Student: The target is an SAF domain-containing protein from unclassified Candidatus Rokubacteria, possibly a single domain of it: MAAVLHLLKGADVSLPLTVIAQEVRAGDDVTVALLPGAPTPAALPAGVLVRRVGADLSCGQLLDLVFAADRVVTW

The starting binder is an antibody Fv: VH: EVQLVQSGAEVKKPGASVKVSCKASGYTITSYPMHWVRQAPGQGLEWIGGINISLGLTIYRRKFQGRVTMTADTSTSTVYMELSSLRSEDTAVYYCARTRFRALAYWGQGTLVTVSS VL: DVQVTQSPSSLSASVGDRVTITCRSSQSLLYYNYNYFFSWYLHKPGKAPQLLIYETSNRASGVPDRFSGSGSGTDFTLTISSLQPEDFATYYCMQGLRLPVTFGQGTKVEIK

Predicted structure:
């Protein structure tokens, strides 16, 4: 089990949502960081933390999370 | 199984540079940040910095800024830390470490760097 | 930078004793309501540091159940419920919530 950070930039979240669902089923702790301009995904599994850069996180706080995570995935 | 295997001990003169390697196996280095930590004789653990290869990001502790460079070779699954303008106080064991559970769970065996005239 | 102050700097104890080591952070380490970013390490001469406790209170794989961690926010504790001869080592806490990553100064545990 791992702490995974997903960075989302764009509107097409079909593949990210599939991967995130697999990680949640595997017992991973998942955080999603929405970069400026990214829409909020409608269908995230329960227990996924969602944070918006510029609202919930500063850029500095995002950098903190990037280096604290076990794994970082960019979309 | 995650393993981190580091290069061997180095003896350097003041003013020289050292490049320590950390070869990773059991995972993909582009997806996981790598951290570097050192311990000088009689001292505690000190974080040097980290690299995220896929994002092209490095972050260094302020005292090392300008003297440290972290790079990677994805074809050999190896991360490097280079420290320049070496001083006697840089004598330490240098470790690479990778996170799990938001902690440094996987450590290399350490690389002793001795800086002496 | 987040300062982590660890105490005591050293201690001497007998086999079977209960040992308590504390760390105090200069800033709260809560991530929303979670203490995810605090961990404890054992370090013996000539060896790499070994993770003991992650996310404040979870034992790493293979760590005996005499080791336990607790705490929240700024105050964190490692407890060894019944000290064994192999527990002679230096112990470090670490915060990973805010860069730079910082360690406590270490606690050297000596067995009488």
């Amino acid at each position: 089990m791992a702490a995974v950070l997903h960075l989302l930039k764009g509107a097409d979240v079909s593949l990210p949502l599939t991967v995130i669902a697999q990680e949640v089923r595997a017992g991973d702790d998942v955080t999603v960081a929405l970069l400026p301009g990214a829409p909020t995904p409608a269908a995230l599994p329960a227990g996924v933390l969602v944070r918006r850069v510029g609202a919930d996180l500063s850029c500095g706080q995002l950098l903190d999370l990037v280096f604290a995570a076990d794994r970082v995935v960019t979309w | 199984e995650v393993q981190l295997v580091q290069s061997g001990a180095e003896v350097k003169k003041p003013g020289a540079s050292v490049k320590v390697s950390c070869k990773a196996s059991g995972y993909t280095i582009t997806s996981y940040p790598m951290h570097w930590v050192r311990q000088a004789p009689g001292q505690g653990l000190e974080w040097i910095g980290g690299i995220n290869i896929s994002l092209g990001l490095t972050i260094y502790r302020r005292k090392f800024q300008g003297r440290v460079t972290m790079t990677a070779d994805t074809s050999t699954s190896t991360v490097y830390m280079e420290l320049s303008s070496l001083r006697s106080e840089d004598t330490a064991v240098y470790y690479c470490a990778r996170t799990r559970f938001r902690a440094l769970a996987y450590w290399g065996q350490g690389t002793l760097v001795t800086v002496s005239s | 930078d987040v300062q982590v102050t660890q105490s005591p700097s050293s201690l001497s104890a007998s086999v079977g004793d209960r040992v308590t080591i504390t760390c105090r952070s200069s800033q709260s380490l809560l991530y929303y309501n979670y203490n995810y970013f605090f961990s404890w390490y054992l370090h013996k001469p000539g060896k790499a540091p070994q993770l003991l406790i992650y996310e404040t209170s979870n034992r790493a794989s293979g760590v005996p159940d005499r080791f336990s961690g607790s705490g929240s926010g700024t105050d964190f504790t490692l407890t060894i419920s019944s000290l064994q001869p192999e527990d002679f080592a230096t112990y470090y806490c670490m915060q990973g919530l805010r860069l730079p990553v910082t360690f406590g100064q270490g606690t050297k545990v000596e067995i009488k």

Where do they meet?

Tutor: Mainly at the target's helical stretch from Leu63 to Ala68, the Ala69–Asp70 loop and the strand beginning at Arg71. Several antibody side chains surround target Phe67. Antibody residues are marked HC or LC for heavy or light chain and numbered sequentially along each; unmarked residues are the target's. All structures and outcomes here are computed predictions, untested by experiment.

Student: With the starting design as our reference, what does HC S31M do?

Tutor: It is predicted to be tolerated, with no gain, so the reference stays. Like serine, methionine in this first heavy-chain loop rests against Arg71 and makes a backbone-to-backbone hydrogen bond with Val72, which needs no particular side chain.

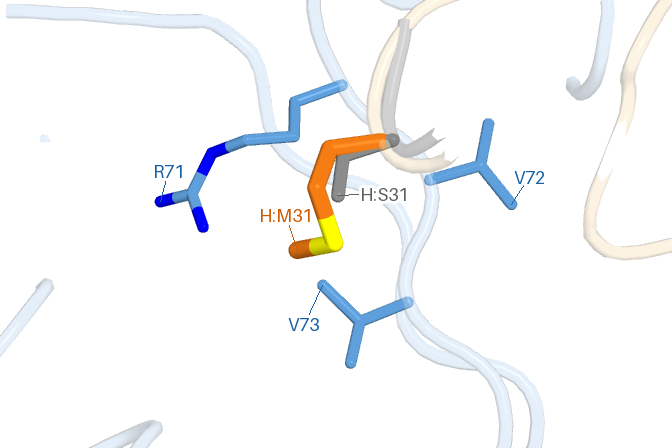
HC S31M near Arg71 and Val72, with the old side chain gray, the new one orange and target residues blue. Dashes in these pictures mark polar contacts in a single prediction; a bond that most other predictions lack is treated as absent in the text.

Student: What about HC I59V with HC R102Y?

Tutor: This design is expected to be a stronger binder and becomes the reference. In the third heavy-chain loop, HC Tyr102 gives up arginine's salt bridge to Asp29, keeps the Ala3 contact and backbone bond to Asp70, and adds Ala68 and Ala69. A flat ring plausibly suits these small nonpolar residues. HC Val59 touches Leu63 as well as Phe67, so either substitution could be responsible.

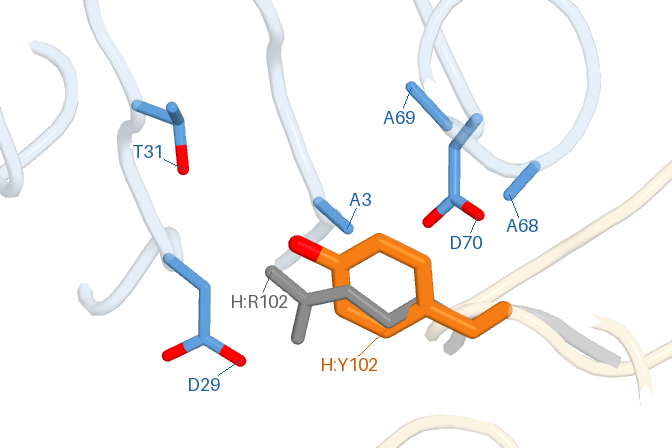
HC R102Y among Ala3, Asp29, Ala68, Ala69 and Asp70.

Student: And HC Y32W with HC T99V?

Tutor: The pair is predicted to be damaging and is dropped. In the reference, HC Tyr32 lies against Asp70 and Arg71, while HC Thr99 hydrogen-bonds to Asp70 and the Ala69 backbone. The variant cannot be placed reliably on the target, so crowding by tryptophan is only a guess.

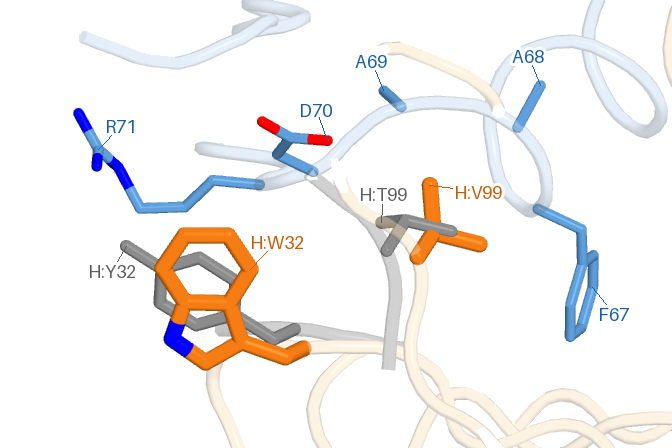
HC T99V and HC Y32W beside target residues Phe67 through Arg71.

Student: How does HC T99R with LC V101Q fare?

Tutor: The modelled interaction gets much stronger, making this the reference. LC Val101, in the third light-chain loop, has no consistent target contact, whereas the longer, polar glutamine hydrogen-bonds to the Phe67 backbone. HC Arg99 bonds to that backbone too, in place of threonine's bonds, and touches Ala68 and Asp70. Satisfying backbone groups near the helix end may explain the gain, though this design cannot apportion the credit.

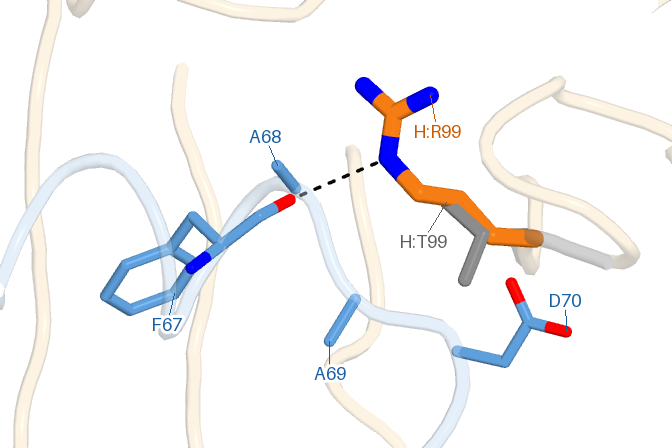
HC T99R with Phe67, Ala68, Ala69 and Asp70.

Student: What follows from HC S54N and LC Y36M?

Tutor: Predicted binding is about unchanged, and neither is kept. HC Asn54 loses serine's faint contact with Val72, and LC Met36 only grazes Asp29, as tyrosine does, plus Leu49. Both appear peripheral.

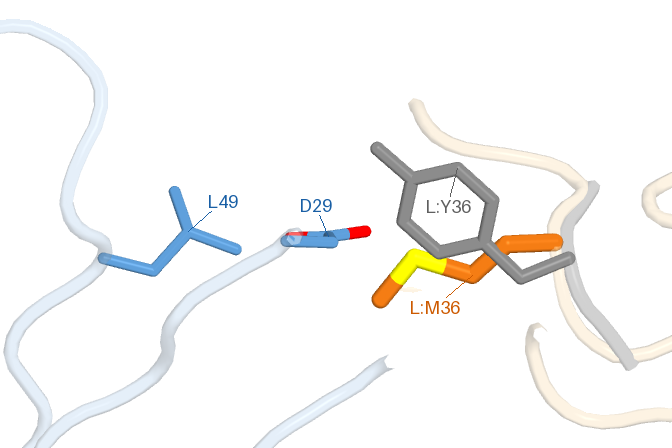
LC Y36M near Asp29 and Leu49.

Student: And HC N52L alone?

Tutor: It is predicted to be advantageous and joins the reference. In the second heavy-chain loop, asparagine contacts Val66 and Phe67; leucine contacts Phe67 and Val72. A nonpolar side chain probably suits this hydrophobic patch better than an amide, even though HC Leu55 loses touch with Leu7 and Val66.

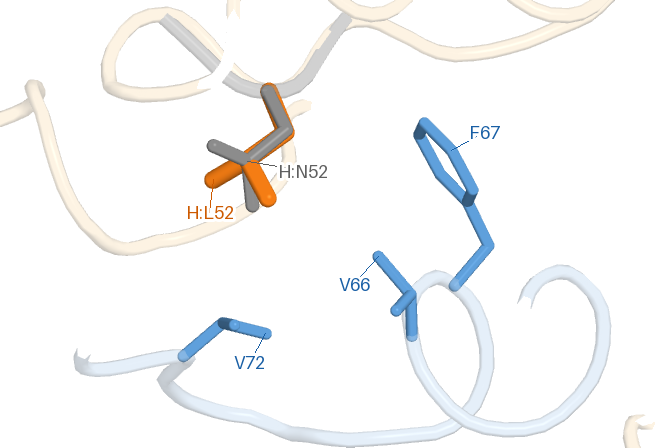
HC N52L beside Val66, Phe67 and Val72.

Student: What about HC Y32F with HC F101Y?

Tutor: The modelled interaction holds steady, so the reference stands. HC Phe32 still meets Asp70 and Arg71, suggesting the hydroxyl is dispensable. HC Tyr101 loses Ala2 but retains the Met1 contact and the backbone bond to Asp70.

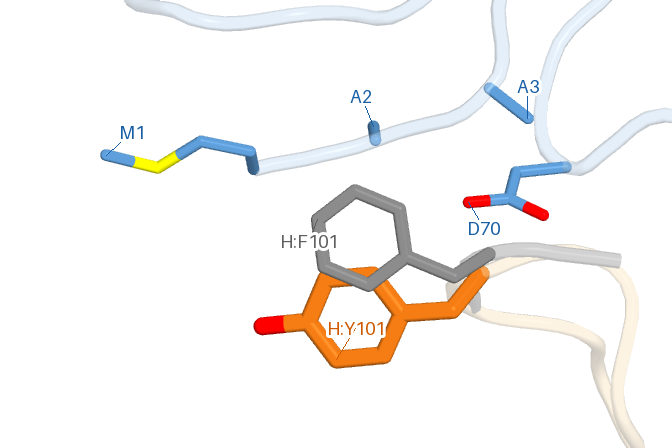
HC F101Y with Met1, Ala2, Ala3 and Asp70.

Student: What does LC R98K do?

Tutor: It is predicted to be tolerated, but is not carried forward. Both side chains are positive, and each only brushes Asp64.

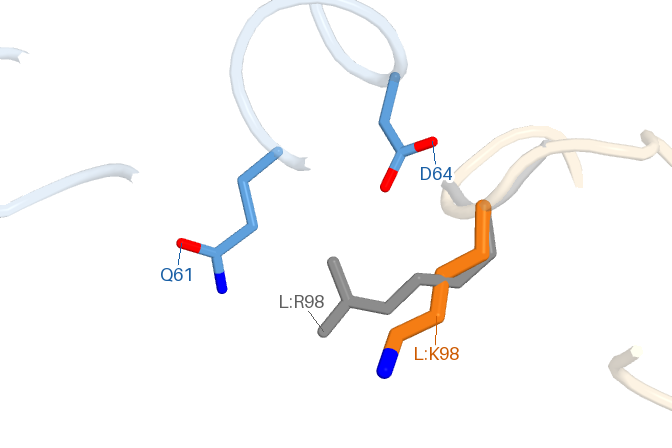
LC R98K near Gln61 and Asp64.

Student: And HC R100Y?

Tutor: Expected binding is much the same, so arginine stays. Its hydrogen bond to the Met1 backbone gives way to glancing contacts with Met1 and Asp70, which suggests that bond contributes little.

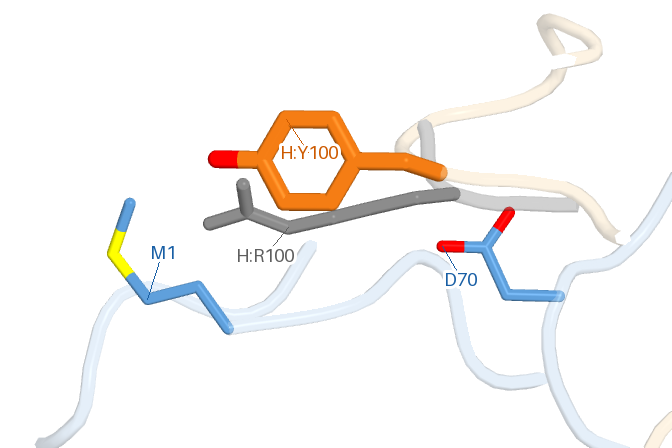
HC R100Y beside Met1 and Asp70.

Student: How about HC Y32H with LC Y36H?

Tutor: The pair is predicted to be tolerated, without displacing the reference. HC His32 is another ring that fits against Asp70 and Arg71. LC His36 turns a marginal contact with Asp29 into a hydrogen bond, with no evident benefit.

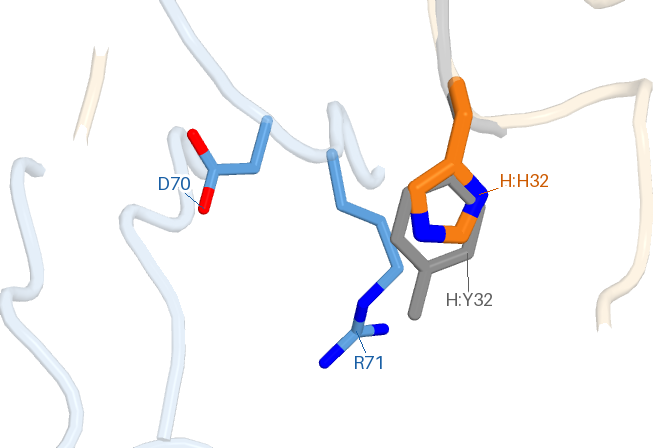
HC Y32H next to Asp70 and Arg71.

Student: What happens with HC S31D and HC G50P?

Tutor: The modelled interaction stays level, and neither is adopted. HC Asp31 replaces serine's hydrogen bond to Arg71 with a salt bridge, and HC Pro50 meets Phe67 more fully than glycine does. The contacts do not explain why no gain follows.

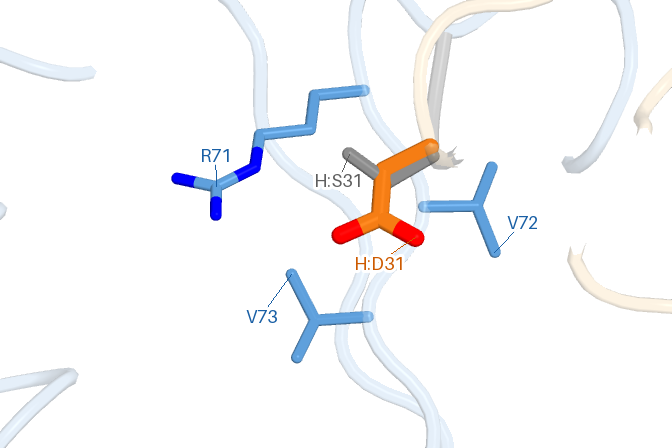
HC S31D with Arg71, Val72 and Val73.

Student: And HC I51L with HC R99A?

Tutor: This design is expected to bind about as well as the reference, which stays. Either residue at HC 51 scarcely reaches Phe67. HC Ala99 still touches Asp70 but loses Ala68 and the Phe67 backbone bond, so arginine seems unnecessary here.

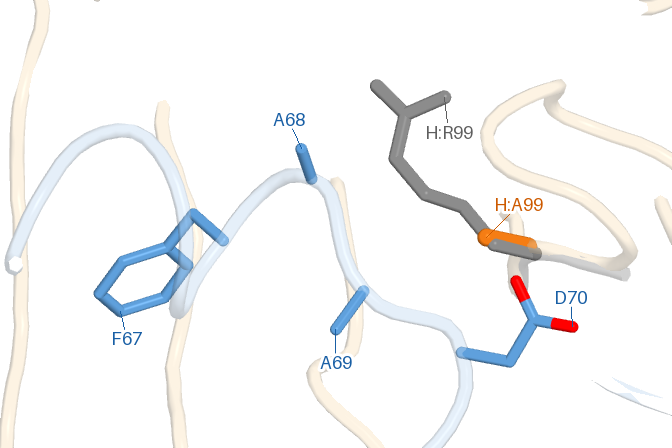
HC R99A near Phe67, Ala68 and Asp70.

Student: What about LC Y32D with LC L99I?

Tutor: Predicted strength barely moves, leaving the reference in place. LC Asp32 exchanges tyrosine's packing against Arg51 and bond to the Asp56 backbone for an Arg51 salt bridge and a Leu49 contact. LC Ile99 preserves leucine's contacts with Leu63, Asp64 and Phe67, as a similar hydrophobic residue might.

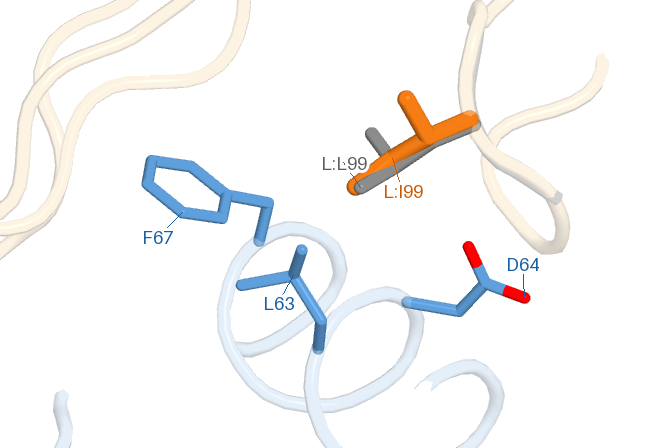
LC L99I beside Leu63, Asp64 and Phe67.

Student: What does HC S31D do by itself?

Tutor: It is predicted to be tolerated, no more, so serine remains. The Arg71 salt bridge forms again and the Val72 backbone bond persists, while HC Tyr102 loses its hydrogen bond to Asp29. The cost of stripping water from the charges may offset their attraction.

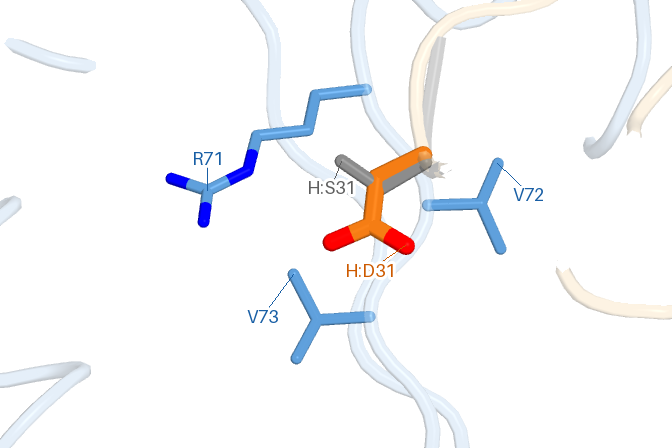
HC S31D near Arg71 and Val72.

Student: And HC R99S?

Tutor: The modelled interaction is about as strong as before, and the reference is retained. Serine hydrogen-bonds to Asp70 in place of arginine's packing and Phe67 backbone bond. Since alanine is tolerated too, LC Gln101 may account for much of the earlier large gain, although that substitution never appears alone.

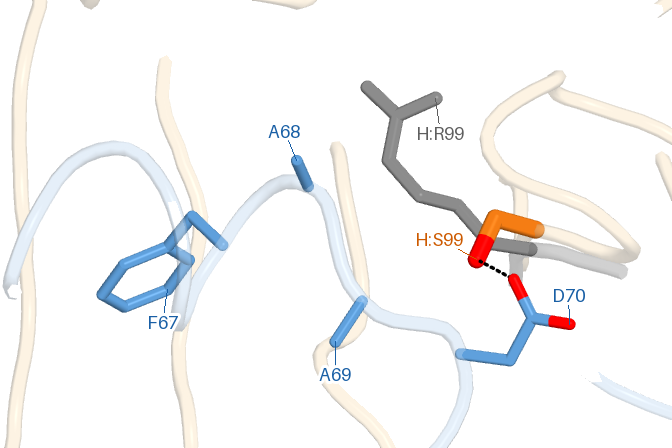
HC R99S with Phe67, Ala68, Ala69 and Asp70.

Student: How does HC Y102V fare?

Tutor: This design is expected to be a weaker binder and is set aside. Valine keeps the backbone bond to Asp70 but loses Ala3, Asp29, Ala68 and Ala69, probably because it is too short to cover them. HC Tyr32 also loses its Asp70 contact, and HC Arg100 its Met1 bond.

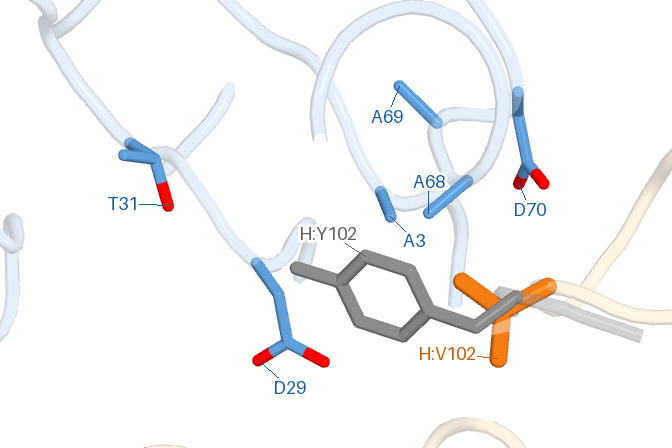
HC Y102V among Ala3, Asp29, Ala68, Ala69 and Asp70.

Student: And HC Y102T with LC Q101Y?

Tutor: The modelled interaction gets much weaker, so both are discarded. HC Thr102, like valine, retains only the backbone bond to Asp70. LC Tyr101 keeps glutamine's bond to the Phe67 backbone, adds one to the Ala68 backbone and leans on Phe67, while HC Arg99 shifts its bond from Phe67 to Ala68. Losing the HC ring likely hurts, and the bulky LC tyrosine may disturb its neighbours, but their shares cannot be separated.

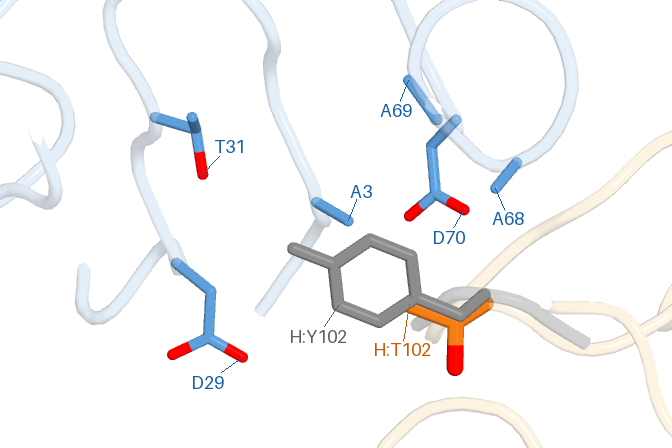
HC Y102T with Ala3, Asp29, Ala68, Ala69 and Asp70.

Student: What about HC R100M with LC Y32N?

Tutor: The pair is predicted to be tolerated, and the reference is unchanged. HC Met100 touches Ala2 instead of bonding to Met1, and LC Asn32 touches Leu49 instead of Arg51 and Asp56. Both positions seem to accept varied chemistry.

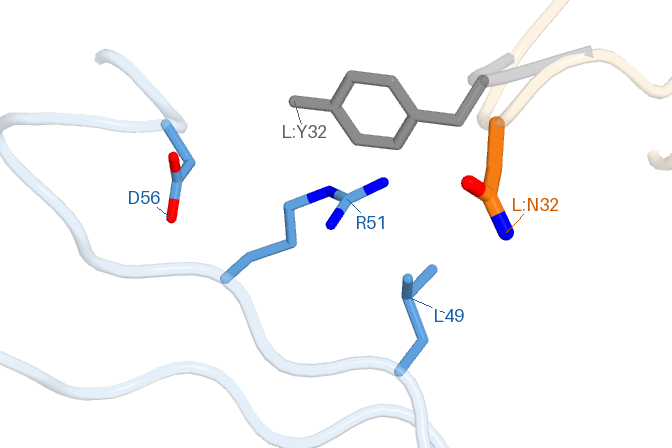
LC Y32N near Leu49, Arg51 and Asp56.

Student: Which design comes out best overall?

Tutor: The one carrying HC N52L, HC I59V, HC T99R, HC R102Y and LC V101Q. It has a confidently modelled interface and is expected to be a much stronger binder than the start: VH: EVQLVQSGAEVKKPGASVKVSCKASGYTITSYPMHWVRQAPGQGLEWIGGILISLGLTVYRRKFQGRVTMTADTSTSTVYMELSSLRSEDTAVYYCARRRFYALAYWGQGTLVTVSS VL: DVQVTQSPSSLSASVGDRVTITCRSSQSLLYYNYNYFFSWYLHKPGKAPQLLIYETSNRASGVPDRFSGSGSGTDFTLTISSLQPEDFATYYCMQGLRLPQTFGQGTKVEIK

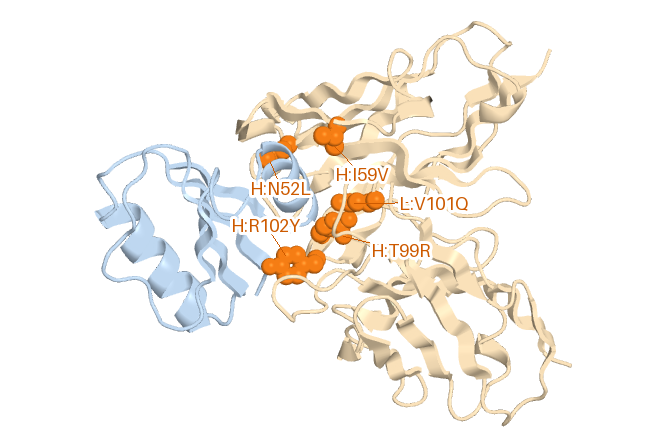
The whole final complex, with the target pale blue, the binder pale orange and side chains that differ from the start as orange spheres.

Student: So what does this target want from a binder?

Tutor: The predictions favor nonpolar side chains around Phe67 and its neighbours Leu63 and Val72, most clearly HC Leu52, alongside HC Val59 and leucine or isoleucine at LC 99. They favor tyrosine at HC 102 to cover Ala3, Ala68 and Ala69, and probably glutamine at LC 101 to reach the Phe67 backbone. Backbone bonds to Asp64, Asp70 and Val72 persist through many substitutions.

HC 31, HC 99, HC 100 and LC 32 are more permissive, and new salt bridges to Arg51 or Arg71 bring no predicted gain. HC 32 accepts tyrosine, phenylalanine or histidine. The predictions argue against small branched residues at HC 102, especially threonine combined with LC Tyr101, and against pairing HC Trp32 with HC Val99.